Designing an antibody against an SRPBCC family protein

The target is an SRPBCC family protein from Cyanophyceae, or possibly one domain of it. The site spans helical surface, a neighboring strand and nearby loops.

Target sequence: MLLPSQVTASRSAELKASQARVFQTVTNIEEQTEWRKDIKSVRVHPSGKSWTEETTAGTIIDFEVRHKEQNVRFDIEFVSKQGFSGSWVRVFIPSSNGTMVQITETIEIQNPIFRVMSRIFGFTDKFIDTYLTQLKEAVENR

Starting antibody Fv: VH: QVQLQQSGAELVKPGASVKLSCKASGYDFTRFRMNWVRQRPEQGLEWIGWISPQSGRTQYNEKFKGKATLTTDTSSSTAYMQLSRLTSEDSAVYFCARGSLGGQLLYWGQGTLVTVSA VL: DIVMTQSPATLSVTPGDRVSLSCRASQSIYDLLHWYQQKSHESPRLLIKYASELLSGIPSRFSGSGSGSDFTLSINSVEPEDVGVYYCQNGYNSRLTFGAGTKLELK

The predicted pose of the binder on its target:
């Protein structure tokens, strides 16, 4: 085995918006398609604590809330039939000009070829970066 | 340009039902909740509820459960509200308004007057 | 549901007056509070979002302040075209309750 099956990545961004505004934007699951351009559809399950996303690329991902602390923290787990699973830990910290958002992603990639491609192209980092870029635009310009 | 065009005025008898429409244009209808708001003569704004065109999920003000039913037709980008068992207390202007990320209602229809009289 | 309480119910003013309209939420809604103006026979118009952010095209004499449960809409120097009813609205919990409104009228 040349590459580990589990990969961890962290990113942060300063957002010029209050913690409450950022948290509401992140946790309003049904309205994610209003600002996330890479998500085709979202279906919230009857429990309200899990949902399914289909990306514009056709990837189907199932999500479940692991921890939610109002305005401070929002943790999720995810699984995809395309052979990956993982978690996001999102922390929201007040700053002088708004909110610092920190995201730690831990992802398990089951397919060894997909593991190699993911490392070469930096898919895990790009996924977080895309999310944070779109979130910043949403809370600062909308 | 975002526009919400509502159906015309309705004159109905007590006990009847009416179905109001709100046709959206200038944006992706499936990506935003549609809200409905009542304003009775000389009265304030009352939030009735919203519907997500994408999922069909709804949220209703408790006062309007059993009175209002929200639906959509995504192929025509139209939201509907059916009001049942009408009484004179239901005489009002009814607005549709597109939901936004923080709950603000930036885009409003022109309103539909419903008059319930014997 | 979160109850939004506005005061006063009616405010009679002279052009040039500085006025303040109060809105109180029954629980903290942080800064997720929106203000609307409704002129006679018109749809409501969003003036201020997130307690203090003035919408594009709204005159700078309007401002908003507050957070938590107490909010204020201020008009520095009232103009005749400001006559109408002003509503605050909860944006916090996806149940978009409105206050009863403050009617602004000329003496």
């Amino acid at each position: 085995m040349l590459l580990p099956s589990q990969v961890t990545a962290s990113r942060s961004a300063e957002l010029k918006a209050s913690q409450a505004r950022v948290f509401q934007t992140v946790t309003n699951i049904e309205e994610q398609t209003e600002w996330r351009k890479d998500i085709k559809s979202v279906r919230v399950h009857p429990s309200g604590k899990s949902w399914t996303e289909e990306t514009t690329a056709g990837t189907i991902i199932d999500f479940e809330v692991r921890h939610k602390e109002q305005n401070v923290r929002f943790d999720i787990e995810f699984v995809s039939k395309q052979g990956f699973s993982g978690s996001w830990v999102r922390v929201f910290i007040p700053s002088s000009n708004g909110t610092m958002v920190q995201i730690t992603e831990t992802i398990e990639i089951q397919n060894p070829i997909f593991r190699v491609m993911s490392r070469i192209f930096g898919f895990t980092d790009k996924f977080i970066d895309t999310y944070l870029t779109q979130l910043k635009e949403a809370v600062e310009n909308r | 340009q975002v526009q919400l065009q509502q159906s015309g005025a309705e004159l109905v008898k007590p006990g009847a039902s009416v179905k109001l429409s709100c046709k959206a244009s200038g944006y992706d209808f499936t990506r935003f909740r549609m809200n409905w708001v009542r304003q009775r003569p000389e009265q304030g704004l009352e939030w009735i509820g919203w519907i997500s065109p994408q999922s069909g999920r709804t949220q209703y003000n408790e006062k309007f459960k059993g009175k209002a039913t929200l639906t959509t037709d995504t192929s025509s980008s139209t939201a509907y509200m059916q009001l049942s068992r009408l009484t004179s207390e239901d005489s009002a202007v009814y607005f549709c308004a597109r939901g936004s990320l923080g709950g603000q209602l930036l885009y409003w229809g022109q309103g539909t007057l419903v008059t319930v009289s014997a | 549901d979160i109850v939004m309480t506005q005061s006063p119910a009616t405010l009679s003013v002279t052009p040039g007056d500085r006025v303040s309209l109060s809105c109180r939420a029954s629980q903290s809604i942080y800064d997720l509070l929106h203000w609307y103006q409704q002129k006679s026979h018109e749809s409501p118009r969003l003036l201020i979002k997130y307690a203090s952010e003035l919408l594009s095209g709204i005159p700078s004499r309007f401002s908003g302040s507050g957070s938590g449960s107490d909010f204020t809409l201020s008009i520095n120097s009232v103009e005749p075209e400001d006559v109408g009813v002003y509503y605050c609205q909860n944006g916090y919990n996806s149940r978009l309750t409105f206050g009863a409104g403050t009617k602004l009228e000329l003496k």

All structures and binding outcomes here come from computer prediction, and none has been measured in the lab. Residues are numbered sequentially along each chain, not by an antibody scheme. Binder residues are labelled heavy or light. Each mutant is built on and compared with the baseline, the best design so far.

1. Q: Is the heavy S52->T + light Y50->H mutant a stronger binder? A: No, it is predicted to bind about as well. In CDR-L2, histidine rests against target R21 as tyrosine did, though light E53 loses its salt bridge to that arginine. Heavy position 52, in CDR-H2, goes from grazing target E30 to no steady contact. The baseline stays.

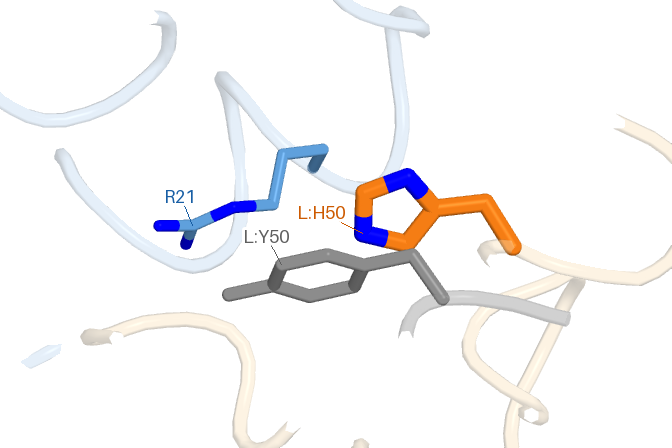
Light Y50->H beside target R21, with the old side chain gray, the new one orange and target residues blue. Each close-up shows one of several predicted models, with close polar atoms joined by dashes; only those that persist from model to model count as bonds in the text.

2. Q: Is heavy F32->I + light Y50->N favourable or unfavourable for binding? A: Neither; it looks neutral in the prediction. Isoleucine in CDR-H1 still leans on target E34, and asparagine still meets target R21. Neither contact seems to require an aromatic ring. The baseline is unchanged.

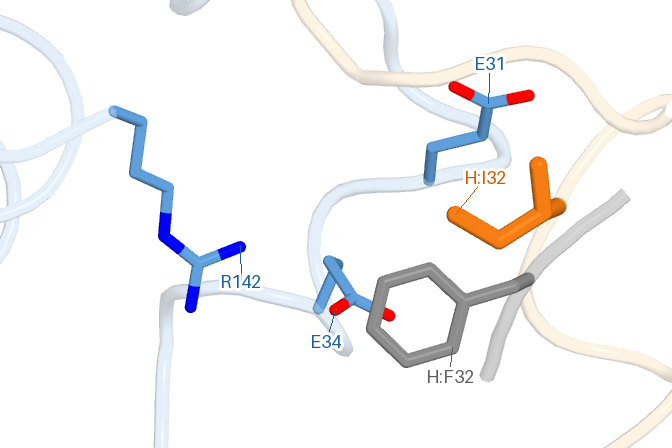
Heavy F32->I with target E31, E34 and R142.

3. Q: Does heavy G99->A + light Y50->R improve binding, or is it a liability? A: It is a large predicted liability, and is dropped. The complex cannot be modelled reliably, leaving no new contacts to read. Arginine might repel target R21, or alanine might strain CDR-H3 where glycine skimmed target E34, but both are guesses.

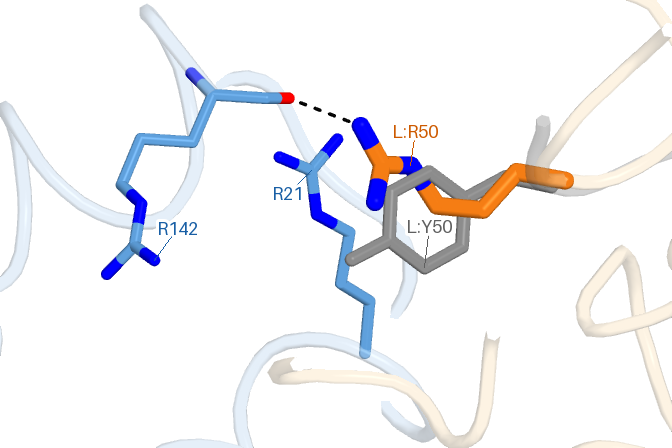
Light Y50->R with target R21 and R142.

4. Q: Say we put heavy F32->H + heavy S55->Y into the binder. Gain, loss, or no real change? A: A predicted gain, and a new baseline. Histidine keeps the contact with target E34. In CDR-H2, serine hardly reached target E30, whereas tyrosine lies against target E30 and V42 and hydrogen-bonds to the V42 backbone. That extra reach plausibly helps, though the mutations are not tested separately.

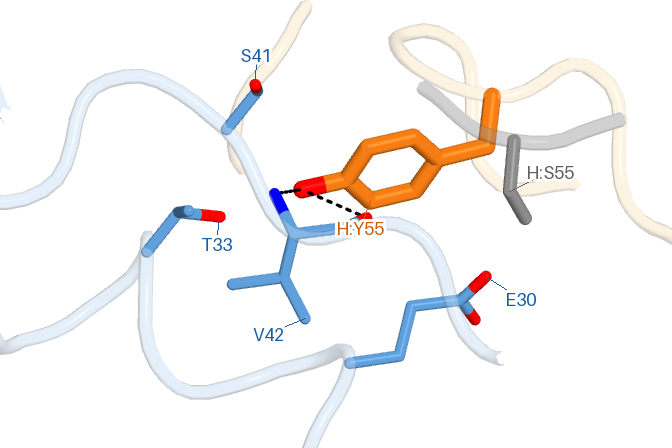
Heavy S55->Y with target E30, T33, S41 and V42.

5. Q: Where does heavy Y55->I + heavy R57->S belong: stronger binder, weaker binder, or no change? A: Weaker binder, as modelled. Isoleucine touches target V44 but gives up tyrosine's contacts, including the hydrogen bond. Serine, also in CDR-H2, loses arginine's salt bridge to target E30. Either loss could matter, and the baseline stands.

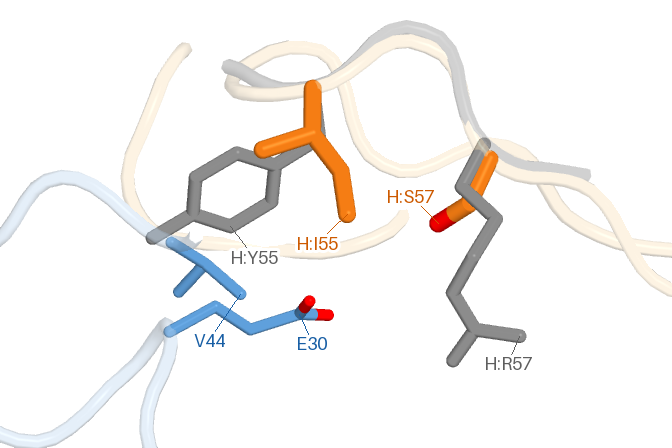
Heavy Y55->I + heavy R57->S near target E30 and V44, with the old binder laid onto the new pose.

6. Q: Is the heavy G103->N + light D31->E mutant a stronger binder? A: Yes, it is predicted to be much stronger, and becomes the baseline. Asparagine in CDR-H3 brushes target Q24 and E31, where glycine had no steady partner. Glutamate in CDR-L1 keeps aspartate's hydrogen bond to target S18. These modest changes hardly explain the gain. CDR-H2 may contribute, as heavy S52 now hydrogen-bonds to target E30, heavy Q54 to the target V42 backbone, and heavy Y55 to target S41 instead of V42.

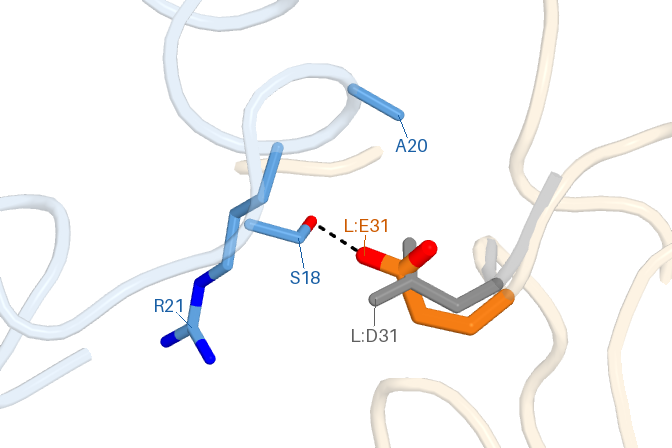
Light D31->E with target S18, A20 and R21.

7. Q: Is heavy Q54->T + heavy N103->K favourable or unfavourable? A: Neither; the prediction is about level, so the baseline holds. The shorter threonine loses glutamine's hydrogen bonds to the backbone of target K40 and V42, while lysine gains a salt bridge to target E31. The two effects may cancel.

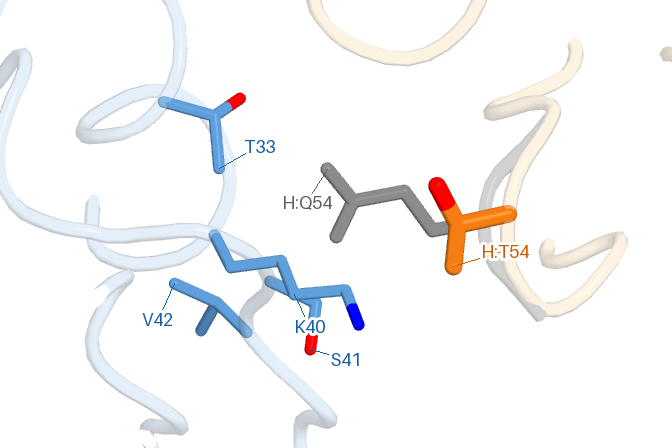
Heavy Q54->T with target T33, K40, S41 and V42.

8. Q: Does heavy S52->H + light E31->L improve binding, or is it a liability? A: It is a serious liability in the model, and is discarded. Histidine loses serine's hydrogen bond to target E30, and leucine cannot replace glutamate's bond to target S18. A greasy side chain may be a poor match for that hydroxyl, though histidine's bulk could also be responsible.

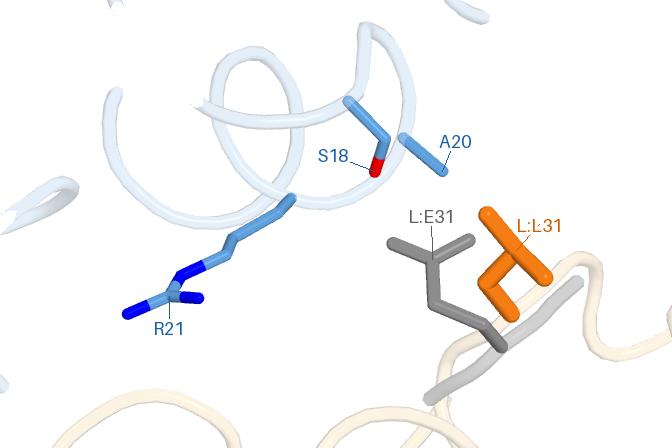
Light E31->L with target S18, A20 and R21.

9. Q: Say we make heavy R31->K + heavy Y55->F + light L32->M. Gain, loss, or no real change? A: A large predicted loss, so we keep the baseline. Lysine in CDR-H1 hydrogen-bonds to target T33 but lacks arginine's bonds to the backbone of target T33 and I39. Phenylalanine, with no hydroxyl, loses the bond to target S41 and slides toward P46. Methionine in CDR-L1 keeps leucine's neighbors, target A20, R21 and Q24. The pose shifts and heavy R33 loses its salt bridge to target E31, suggesting that even conservative swaps can disturb polar anchors.

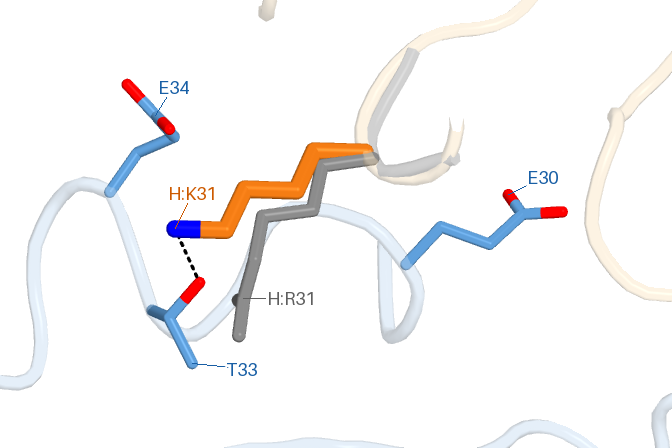
Heavy R31->K near target E30, T33 and E34, with the old binder laid onto the new pose.

10. Q: Which bin fits heavy R57->Y + heavy L101->V + light Y50->D: stronger, weaker, or no change? A: Weaker, by prediction, and it is set aside. Tyrosine rests on target E30 and V44 but cannot form arginine's salt bridge. In CDR-H3, leucine spanned target E34, W35, A138 and R142; the shorter valine keeps only W35 and a backbone hydrogen bond to E34. Aspartate's new salt bridges to target R21 and R142 apparently do not compensate.

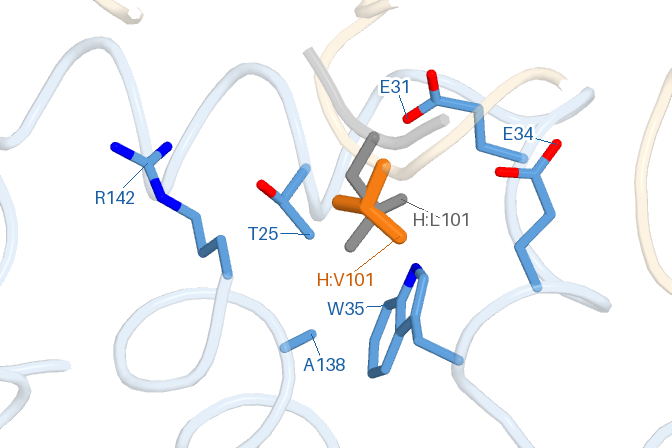
Heavy L101->V with target T25, E31, E34, W35, A138 and R142.

11. Q: Is the heavy S52->P + heavy Q104->R + light S94->N mutant a stronger binder? A: Yes, it is predicted to be stronger, and takes over as baseline. Asparagine in CDR-L3 hydrogen-bonds to target N28, where serine had no steady contact, which may help. Proline gives up the hydrogen bond to target E30, so that bond appears dispensable, and heavy R33 and W50 now press against E30. In CDR-H3, glutamine grazed target R142, while arginine sits near the like-charged target R21, a contact that doesn't explain the gain.

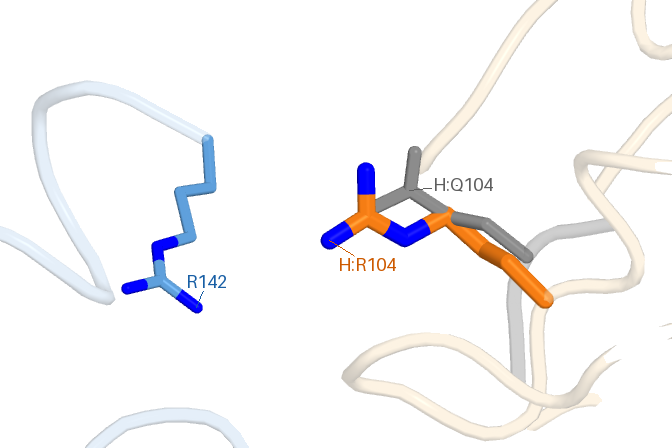
Heavy Q104->R with target R142.

12. Q: Is heavy H32->Y + heavy L101->Q favourable or unfavourable? A: Neither; computed binding is about the same, as is expected of a neutral pair. Tyrosine takes over histidine's contact with target E34. Glutamine covers less surface than leucine but keeps target W35 and the backbone bond to E34, and hydrogen-bonds to target R142. Its reach, greater than valine's, may be what counts. The baseline remains.

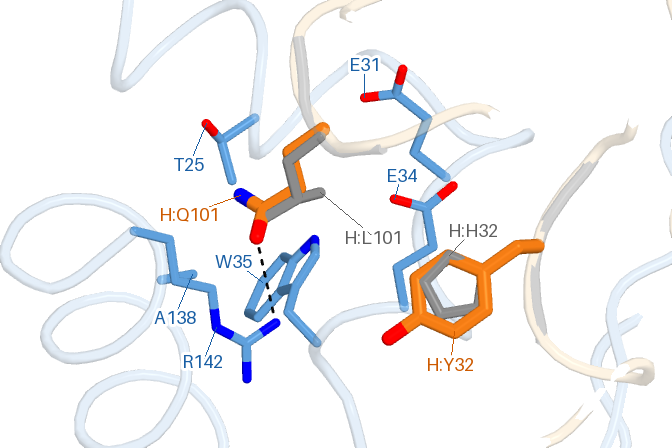
Heavy L101->Q + heavy H32->Y with target T25, E31, E34, W35, A138 and R142.

13. Q: Does heavy N103->S + light Y30->L + light L32->V improve binding, or is it a liability? A: It is a predicted liability, and is not kept. Serine adds a side-chain hydrogen bond to target E31, but CDR-L1 shrinks. Leucine keeps target A20 while losing tyrosine's contacts with Q70 and N71, and valine keeps target Q24 while losing A20 and R21. The reduced coverage is a plausible cause.

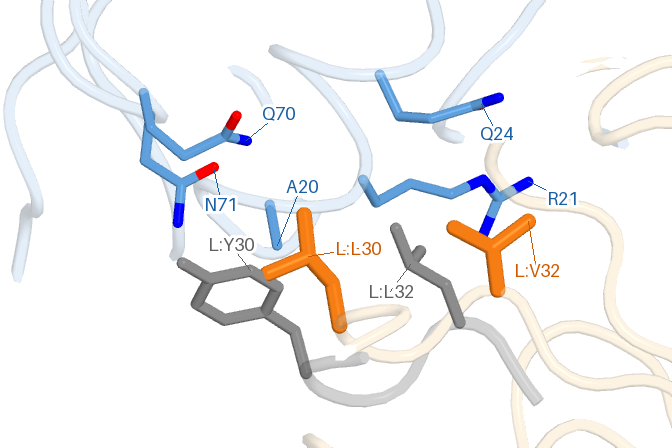
Light Y30->L + light L32->V with target A20, R21, Q24, Q70 and N71.

14. Q: Say we introduce heavy R31->Y + heavy Y55->L. Gain, loss, or no real change? A: A large modelled loss, leaving the baseline in place. The new tyrosine touches target T33 and hydrogen-bonds to the K40 backbone, but arginine's bonds to the target T33 and I39 backbone disappear. Leucine loses the contacts with target S41 and R43. The pose shifts, as it did when these two positions last changed together, so their effects remain entangled.

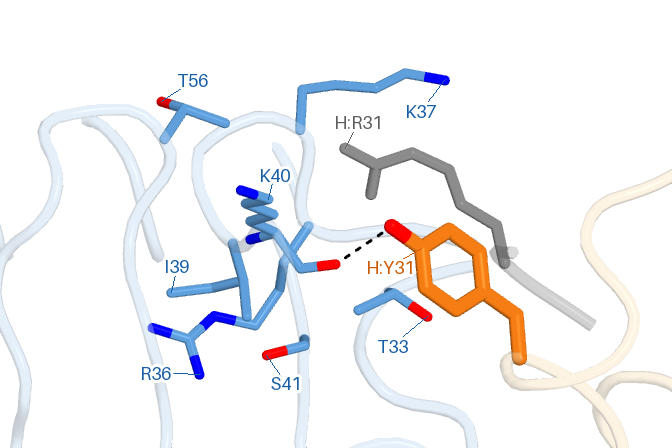
Heavy R31->Y with target T33, R36, K37, I39, K40, S41 and T56.

The best design is mutant 11, predicted to bind far better than the start. It carries heavy F32->H + S52->P + S55->Y + G103->N + Q104->R and light D31->E + S94->N.

Final sequence: VH: QVQLQQSGAELVKPGASVKLSCKASGYDFTRHRMNWVRQRPEQGLEWIGWIPPQYGRTQYNEKFKGKATLTTDTSSSTAYMQLSRLTSEDSAVYFCARGSLGNRLLYWGQGTLVTVSA VL: DIVMTQSPATLSVTPGDRVSLSCRASQSIYELLHWYQQKSHESPRLLIKYASELLSGIPSRFSGSGSGSDFTLSINSVEPEDVGVYYCQNGYNNRLTFGAGTKLELK

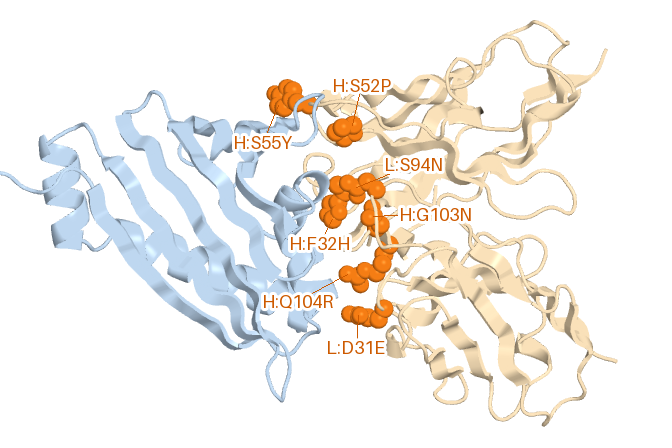
The final complex, with the target pale blue, the binder pale orange and side chains that differ from the start as orange spheres.

What does this target want? Every mutant combines mutations, so these preferences are inferences. On the heavy chain, the predictions favor R31 bonding to the target T33 and I39 backbone, R33 pairing with target E31, and Y55 against the strand around target S41. They favor leucine or glutamine at heavy 101, reaching target W35 and R142. Keeping heavy R57 also looks prudent, although it has no clear contact in the final model.

On the light chain, they favor Y30 and L32 covering target A20, R21, Q24 and Q70, glutamate at 31 bonding to target S18, and asparagine at 94 bonding to target N28. Heavy 32 accepts several sizeable side chains, and light 50 tolerates uncharged ones.

The predictions argue against shrinking the CDR-L1 contacts, replacing heavy R31 and Y55, or facing target S18 with a hydrophobic residue. Charges at light 50 appear only in mutants predicted to be weaker, so even an inviting salt bridge there deserves caution.